User: Which surface of this bacterial DNA cytosine methyltransferase does my 67-residue minibinder cover?

Target: MSSANIPSPYKRAGYDVYQVDIKLGIDILELQPEDIPDNVYGILAAPPCTDFAGSGAQYWKAKDLDGRTDSSLALVDKTLEIISWCDPKFWVLENPVGRLSKLRPQLGDPWYFQPWHYGDAYTKKTGLWGTFNKDLIKQEVTPDPNSWIMKLGGKSERTKELRSMTPLGFAEAFFKANP

Starting binder: MTKEERLQELRRELRNLQMGLQVVLAMKEDEAEGDPPSEVPQEEKLSEEEYRRRIRHVERLIEEVER

In silico complex, binder last:
Amino acid sequence: MSSANIPSPYKRAGYDVYQVDIKLGIDILELQPEDIPDNVYGILAAPPCTDFAGSGAQYWKAKDLDGRTDSSLALVDKTLEIISWCDPKFWVLENPVGRLSKLRPQLGDPWYFQPWHYGDAYTKKTGLWGTFNKDLIKQEVTPDPNSWIMKLGGKSERTKELRSMTPLGFAEAFFKANP
Amino acid sequence: MTKEERLQELRRELRNLQMGLQVVLAMKEDEAEGDPPSEVPQEEKLSEEEYRRRIRHVERLIEEVER
């Protein structure tokens, strides 16, 4: 999971936030029901997107052939399994525009948003699946002309960080609609 | 406009300027690694120095309102 901003409004409001991330030394695929806290209220999930994002479409065939697609789908499937164990009041699975809906049609159609709908002046069209209140209060702004994060060419660490960030404005709007 | 509403607007503007700065820095780092952007940015975009100047200006405005 790479969405560091979306739980921040919950933490500031005093919610107990439990993070599950491979960078924290937690192997998500090995999690069992007994490893999960009791009474999980909400789940905010952003499994890795690099193997599904449309910005990397030129590499999809190679990823399919060498097993990277299957490894990424296993993370999505495990995320959905954990959600089913917890039966939370709300849940969301976030991914950028790409092929995930075709690879897992059982997810249905995503709910789309842009950062600029919620006060962040850049573009990064993002799909959400899940059970949540979709009546978010917008604060639309004009995207910055330099705002094409998904068209950056490089693999610099800064580009990777920019591509993984959840917009702060969306995170605030989501919390207000799903407290 | 209330003080809180003004601060909210200034903090949003600050955040957006900071994002613009980060994109410029990422582009320079990518170009230094031989990875230019896949689409040519518009010629009228702000320089790194201009983003930094505007950030400092908004920071001063926030300080004035919080005083």
């Amino acid at each position: 999971m790479s969405s560091a901003n979306i739980p921040s409004p919950y933490k500031r409001a005093g919610y107990d936030v439990y993070q599950v991330d491979i960078k924290l030394g937690i192997d998500i695929l090995e999690l069992q029901p007994e490893d999960i806290p009791d009474n999980v209220y909400g789940i905010l999930a952003a499994p890795p997107c690099t193997d599904f994002a449309g910005s990397g479409a030129q590499y999809w065939k190679a990823k399919d052939l060498d097993g990277r697609t299957d490894s990424s789908l296993a993370l999505v499937d495990k995320t959905l399994e954990i959600i089913s164990w917890c039966d939370p009041k709300f849940w969301v699975l976030e991914n950028p525009v790409g092929r995930l809906s075709k690879l897992r049609p059982q997810l249905g159609d995503p709910w789309y948003f842009q950062p600029w709908h919620y006060g962040d002046a850049y573009t990064k069209k993002t799909g959400l699946w899940g059970t949540f209140n979709k009546d978010l209060i917008k604060q639309e702004v004009t995207p910055d002309p330099n705002s094409w994060i998904m068209k950056l060419g490089g693999k610099s660490e800064r580009t990777k960080e920019l591509r993984s960030m959840t917009p702060l404005g969306f995170a605030e709007a989501f919390f207000k609609a799903n407290p | 406009m209330t003080k809180e509403e003004r601060l909210q607007e200034l903090r949003r503007e600050l955040r957006n300027l900071q994002m613009g700065l980060q994109v410029v820095l990422a582009m320079k780092e990518d170009e230094a690694e031989g990875d230019p952007p896949s689409e040519v940015p518009q010629e009228e975009k702000l320089s790194e120095e201009e983003y930094r100047r505007r950030i400092r200006h908004v920071e001063r405005l926030i300080e004035e309102v919080e005083r």

Model: It covers the target loop around G119 to A121 and a stretch of loops and helices from about Q139 to L168. The binder's first helix supplies most of the contacts, and the loop after it reaches target N146, W148, K151 and G154. All structures and binding effects here are computed rather than measured, so they may be mistaken.

User: With the starting binder as the parent, what do D30A and E33K do?

Model: This variant is predicted to be deleterious. Binder D30, in the first helix, hydrogen bonds to the backbone of target G154 and S156 and to the side chains of S156 and T159. Alanine gives up that network and only grazes target G153. Binder position 33 makes little contact before or after, so the lost aspartate is the likelier cause.

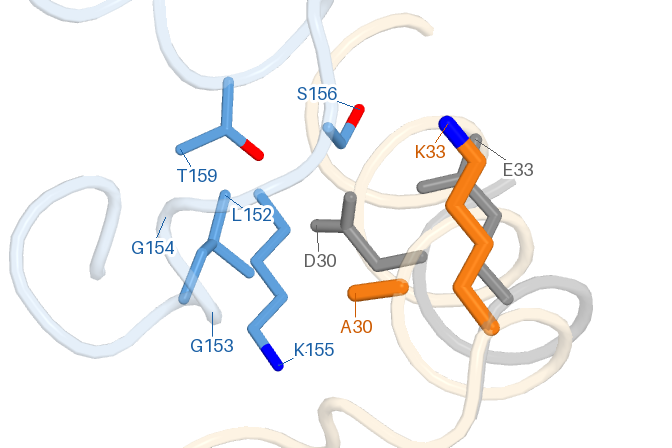
D30A and E33K near target G153, G154, S156 and T159, with old side chains in gray, new ones in orange and target residues in blue. Each close-up shows one of several predicted models, with close polar atoms joined by dashes; a bond that most other predictions lack is treated as absent in the text.

User: What about L25I with S38L?

Model: The pair is predicted to be neutral. Binder residue 25 rests against target R158 either way. In the binder's loop, leucine trades serine's side-chain hydrogen bond for packing against target K151, while the bond between their backbones survives. Binder E39 stops packing there, so gains and losses may cancel.

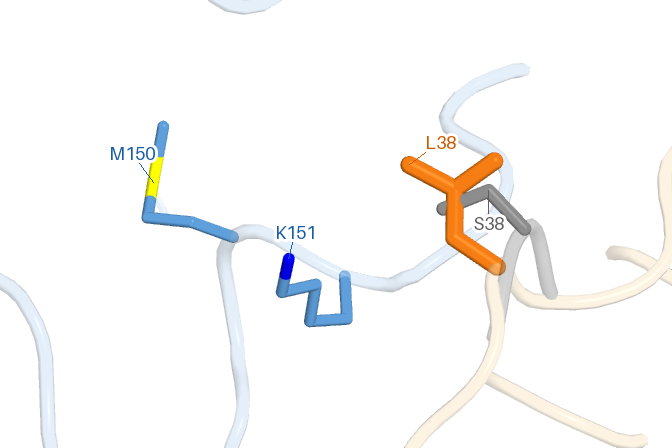
S38L beside target M150 and K151.

User: And R15Y, A26I and D35S together?

Model: They are predicted to be deleterious. Tyrosine keeps binder R15's contact with target L168 and reaches I6, but loses the salt bridge to D120. Isoleucine adds target L152 and T159, while serine lets go of G154. The binder also shifts: its R12 moves to target D120, its N16 loses the bond to target G119, and its R11 approaches the like-charged target R12. No single mutation can be blamed.

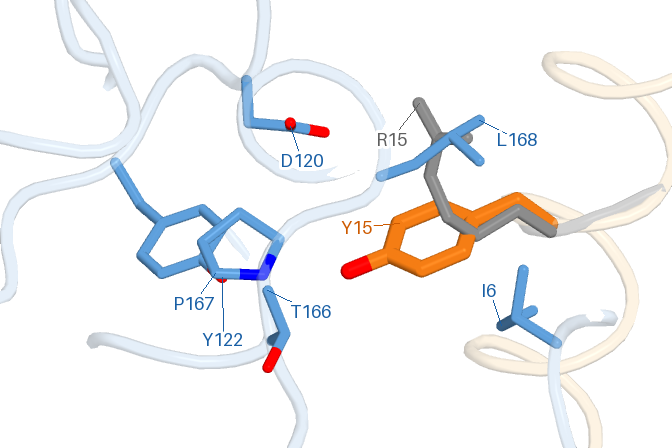
R15Y near target I6, D120 and L168, with the old binder laid onto the new pose.

User: How do R12K and E33D fare?

Model: Their predicted effect is neutral. Binder R12 lies against target G119 and hydrogen bonds to Q139, whereas lysine only brushes them. Binder residue 33 loses contacts that were already faint. The arginine's hydrogen bond therefore seems dispensable.

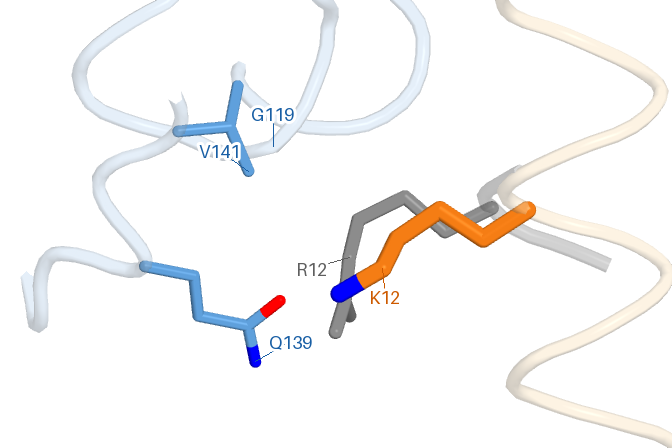
R12K beside target G119, Q139 and V141.

User: What happens with R15G and Q42M?

Model: The combination is predicted to be deleterious. Glycine removes the salt bridge to target D120 and the packing against L168, and it generally destabilizes helices. Binder loop residue 42 has no lasting contact in either form, which points to R15G.

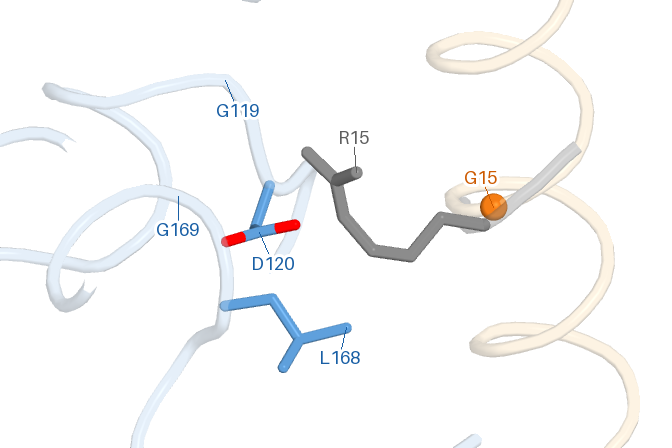
R15G near target D120 and L168.

User: What about N16S and E29Y?

Model: These are predicted to be strongly deleterious. In the parent, the amide of binder N16 hydrogen bonds to the backbone of target G119 and A121, and binder E29 pairs with target R158. Serine may be too short for the first role, and tyrosine lacks the charge for the second. The variant cannot be placed reliably on the target, so its new contacts are unknown.

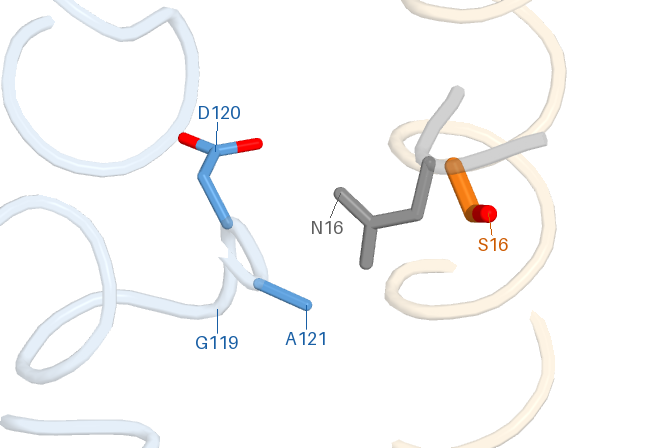
N16S beside target G119, D120 and A121.

User: What if the binder's loop takes D35N, P37R and E39A?

Model: That is predicted to be neutral. Asparagine still sits against target G154, and binder residue 37 stays marginal. Alanine keeps contact with target K151 without the salt bridge, suggesting that this charge pair contributes little.

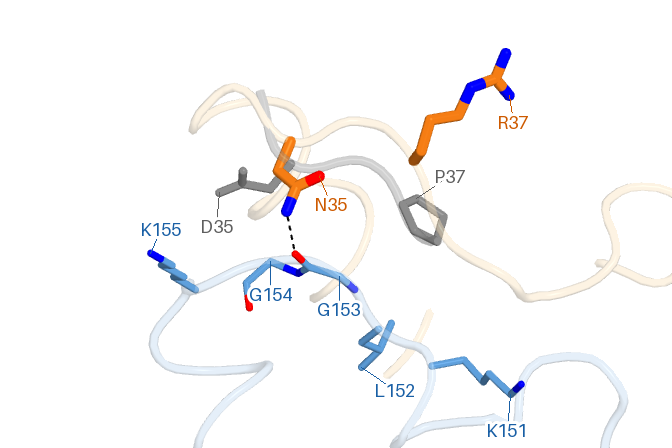
D35N and P37R along target K151 to K155.

User: And R12L, Q22L and D30I?

Model: A strongly deleterious effect is predicted. These hydrophobic side chains cannot make the parent's hydrogen bonds to target Q139, R158 and the G154 to T159 segment, respectively. No dependable bound arrangement emerges. Losing binder D30 is a plausible cause, as with D30A, but the other mutations may contribute.

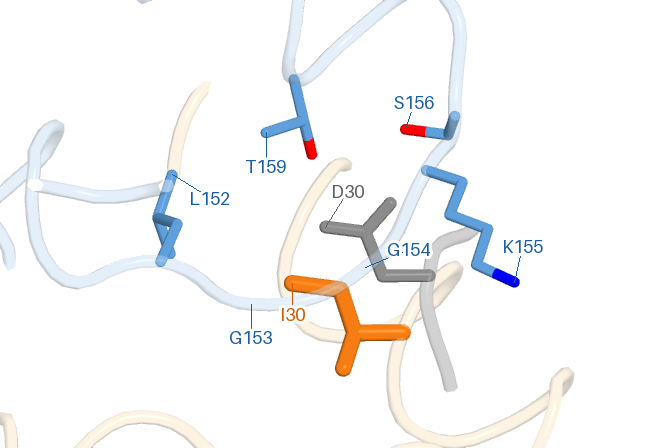
D30I near target G154, S156 and T159.

User: What do E29H and K45H do?

Model: They are predicted to be deleterious. Histidine at binder position 45 preserves the contact with target N146. At 29, the mostly uncharged histidine loses the salt bridge to target R158 and merely skims S156, which probably explains the decline.

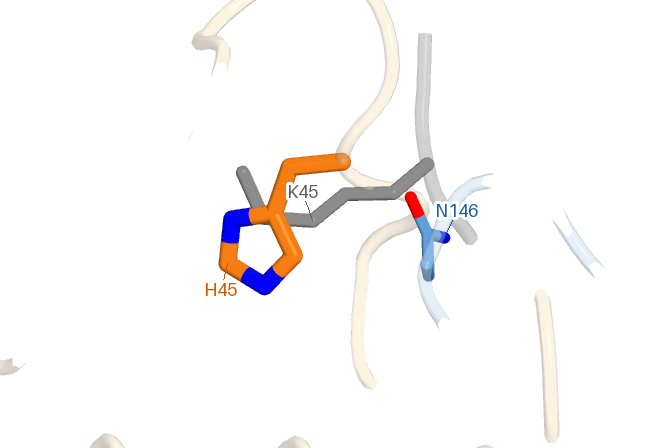
K45H beside target N146.

User: How about V23I, L25V and P37A?

Model: The prediction is neutral. Isoleucine turns glancing contacts into packing against target N146, S147 and I149, valine stays on R158, and alanine settles against L152. Meanwhile binder D30 and D35 slide from target G154 toward G153, and binder R12 loses its bond to target Q139. The extra packing brings no net gain.

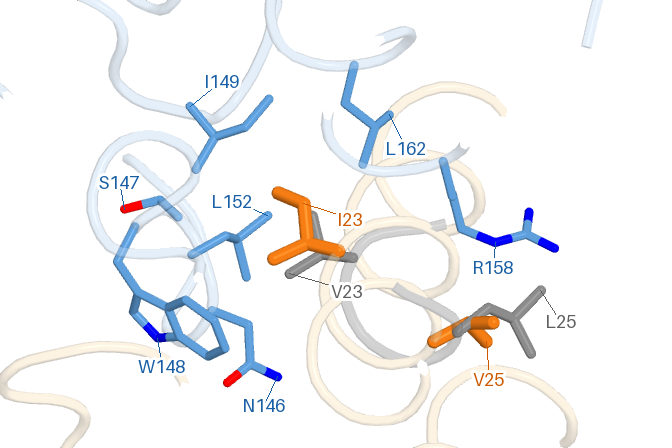
V23I and L25V near target N146, S147, I149 and R158.

User: And R12Q with K45Y?

Model: This variant is also predicted to be neutral. Glutamine keeps the hydrogen bond to target Q139 and bonds to the G119 backbone, while tyrosine takes over lysine's contact with N146. Both roughly fill the old roles, and the starting binder remains the parent.

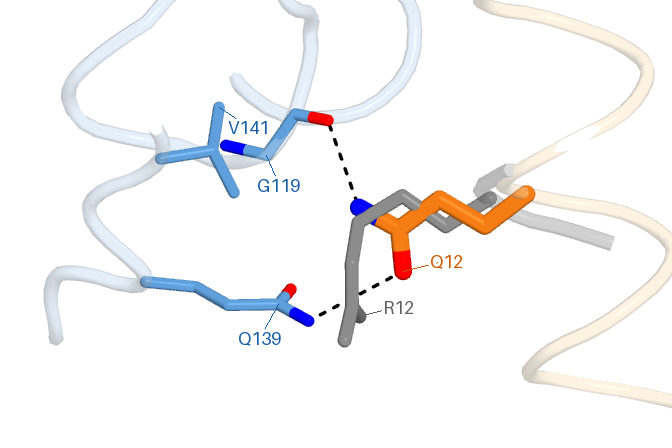
R12Q beside target G119, Q139 and V141.

User: What about R12I and E29D?

Model: They are predicted to be beneficial, and this variant becomes the parent. Isoleucine lies against target G119 and Q139, replacing a hydrogen bond with nonpolar contact. Aspartate retains the salt bridge to target R158 without glutamate's packing. Both side chains are less flexible and may cost less to hold in place, though this pairing cannot separate their effects.

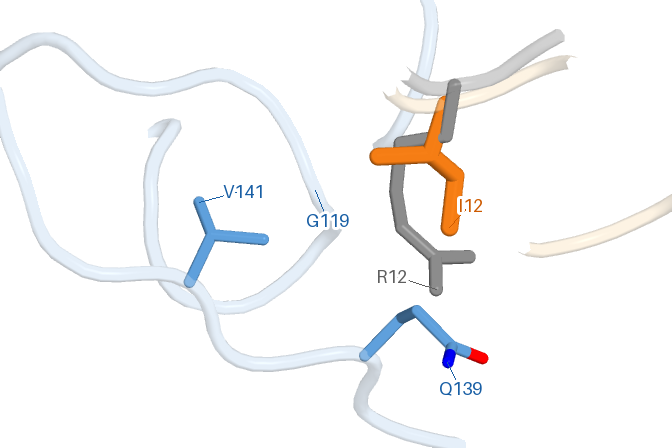
R12I beside target G119, Q139 and V141.

User: On that parent, what do Q8H, L25M and E33D do?

Model: The set is predicted to be deleterious. Histidine, in the first helix, gains a hydrogen bond to target Q139, and methionine keeps the contact with R158. Binder E33 rests against target S156 in this parent, and the shorter aspartate hardly reaches it. Since E33D also appears in a neutral variant, the contacts give no firm explanation.

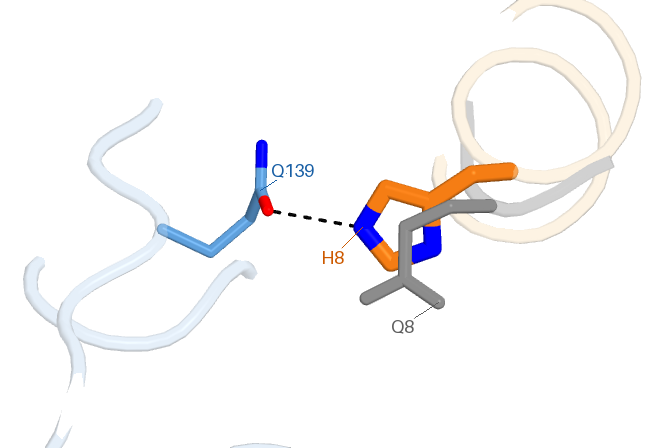
Q8H beside target Q139.

User: How do M27F, Q42V and K45L fare?

Model: Together they are predicted to be beneficial, and all three pass into the new parent. Where methionine meets target L152, phenylalanine spans W148, K151 and L152. Binder loop residues 42 and 45 had no persistent contact, but now leucine leans on target W148 and valine grazes it. Covering that tryptophan with nonpolar groups probably helps, although no mutation is tested alone.

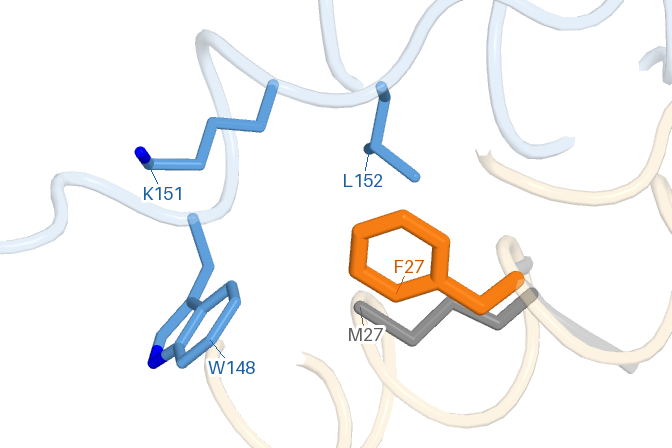
M27F beside target W148, K151 and L152.

User: What about D29E and E33P?

Model: This pair is predicted to be deleterious. Glutamate still forms the salt bridge to target R158, but proline loses the contact with S156. In the binder's loop, D35 releases target G154 and K155, and binder P41 leaves target W148. Proline may distort the end of the helix and displace the loop, though reverting position 29 could also matter.

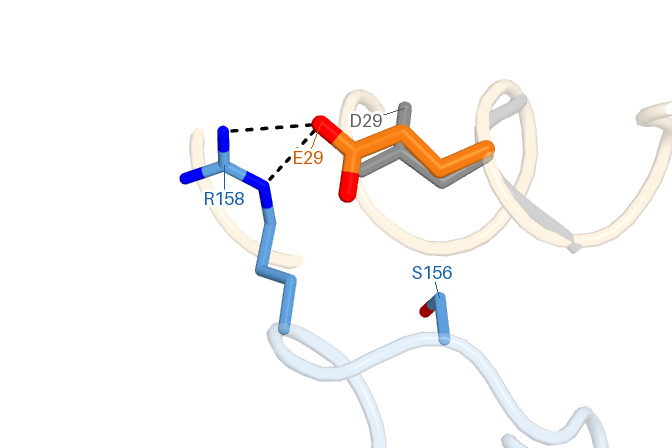
D29E near target S156 and R158.

User: And I12V with A26N?

Model: They are predicted to be strongly deleterious, and the variant has no trustworthy placement. Valine trims the side chain that meets target G119 and Q139. Binder A26 sits against target L152 and R158, where a larger, polar asparagine may not fit. Because binder position 12 accepts several side chains, A26N is the stronger suspect.

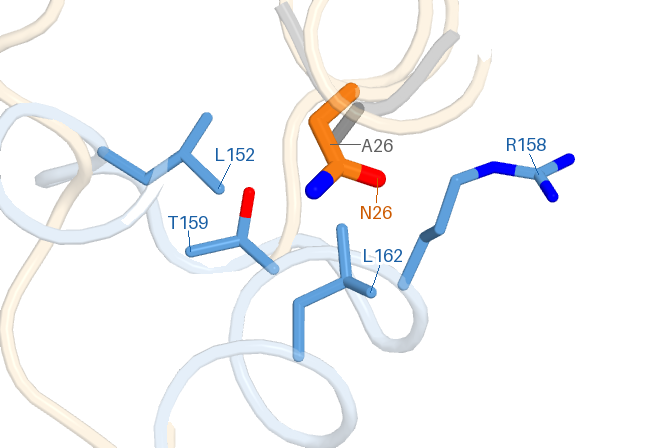
A26N near target L152, R158, T159 and L162, with the variant laid onto the earlier design's pose.

User: What happens with N16K and V23R?

Model: The predicted effect is strongly deleterious. Lysine abandons the backbone hydrogen bonds to target G119 and A121 for a salt bridge with D144. Binder V23 nestles among target W148, I149 and L152, whereas arginine retains only W148, and binder F27 loses its contact with that ring. Both the broken bonds and a charge in a nonpolar patch could contribute.

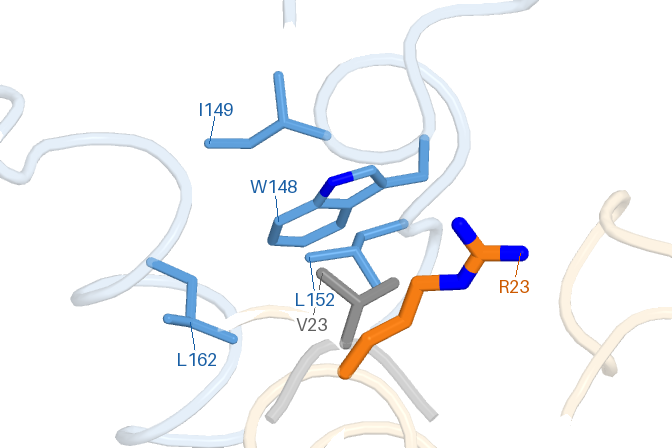
V23R near target W148, I149 and L152.

User: Which design is best overall?

Model: The one carrying R12I, M27F, E29D, Q42V and K45L is predicted to be far better than the start, with a confidently modelled interface.

Final binder: MTKEERLQELRIELRNLQMGLQVVLAFKDDEAEGDPPSEVPVEELLSEEEYRRRIRHVERLIEEVER

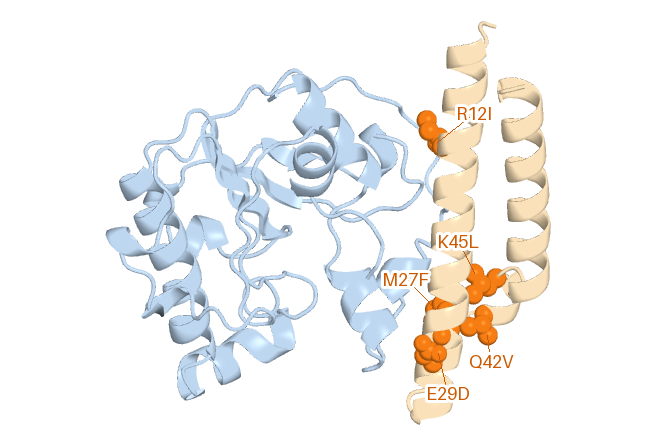
The final complex, with the target in pale blue, the binder in pale orange and side chains that differ from the start as orange spheres.

User: What does this target want from a binder?

Model: The predictions favor polar anchors on either side of a hydrophobic center, though each residue's role is inferred from combined mutations. On one side, binder R15 pairs with target D120, and binder N16 bonds to the backbone of target G119 and A121. On the other, an acid at binder position 29 meets target R158, and binder D30 bonds to target G154, S156 and T159.

Between them, the predictions favor nonpolar cover for target W148, I149 and L152: valine or isoleucine at binder position 23, a small alanine at 26, phenylalanine at 27 and leucine at 45. Isoleucine suits binder position 12, while 37 to 39 appear tolerant.

They disfavor removing the anchors' charges or hydrogen bonds, enlarging binder residue 26, putting a charge at 23 or placing proline at 33.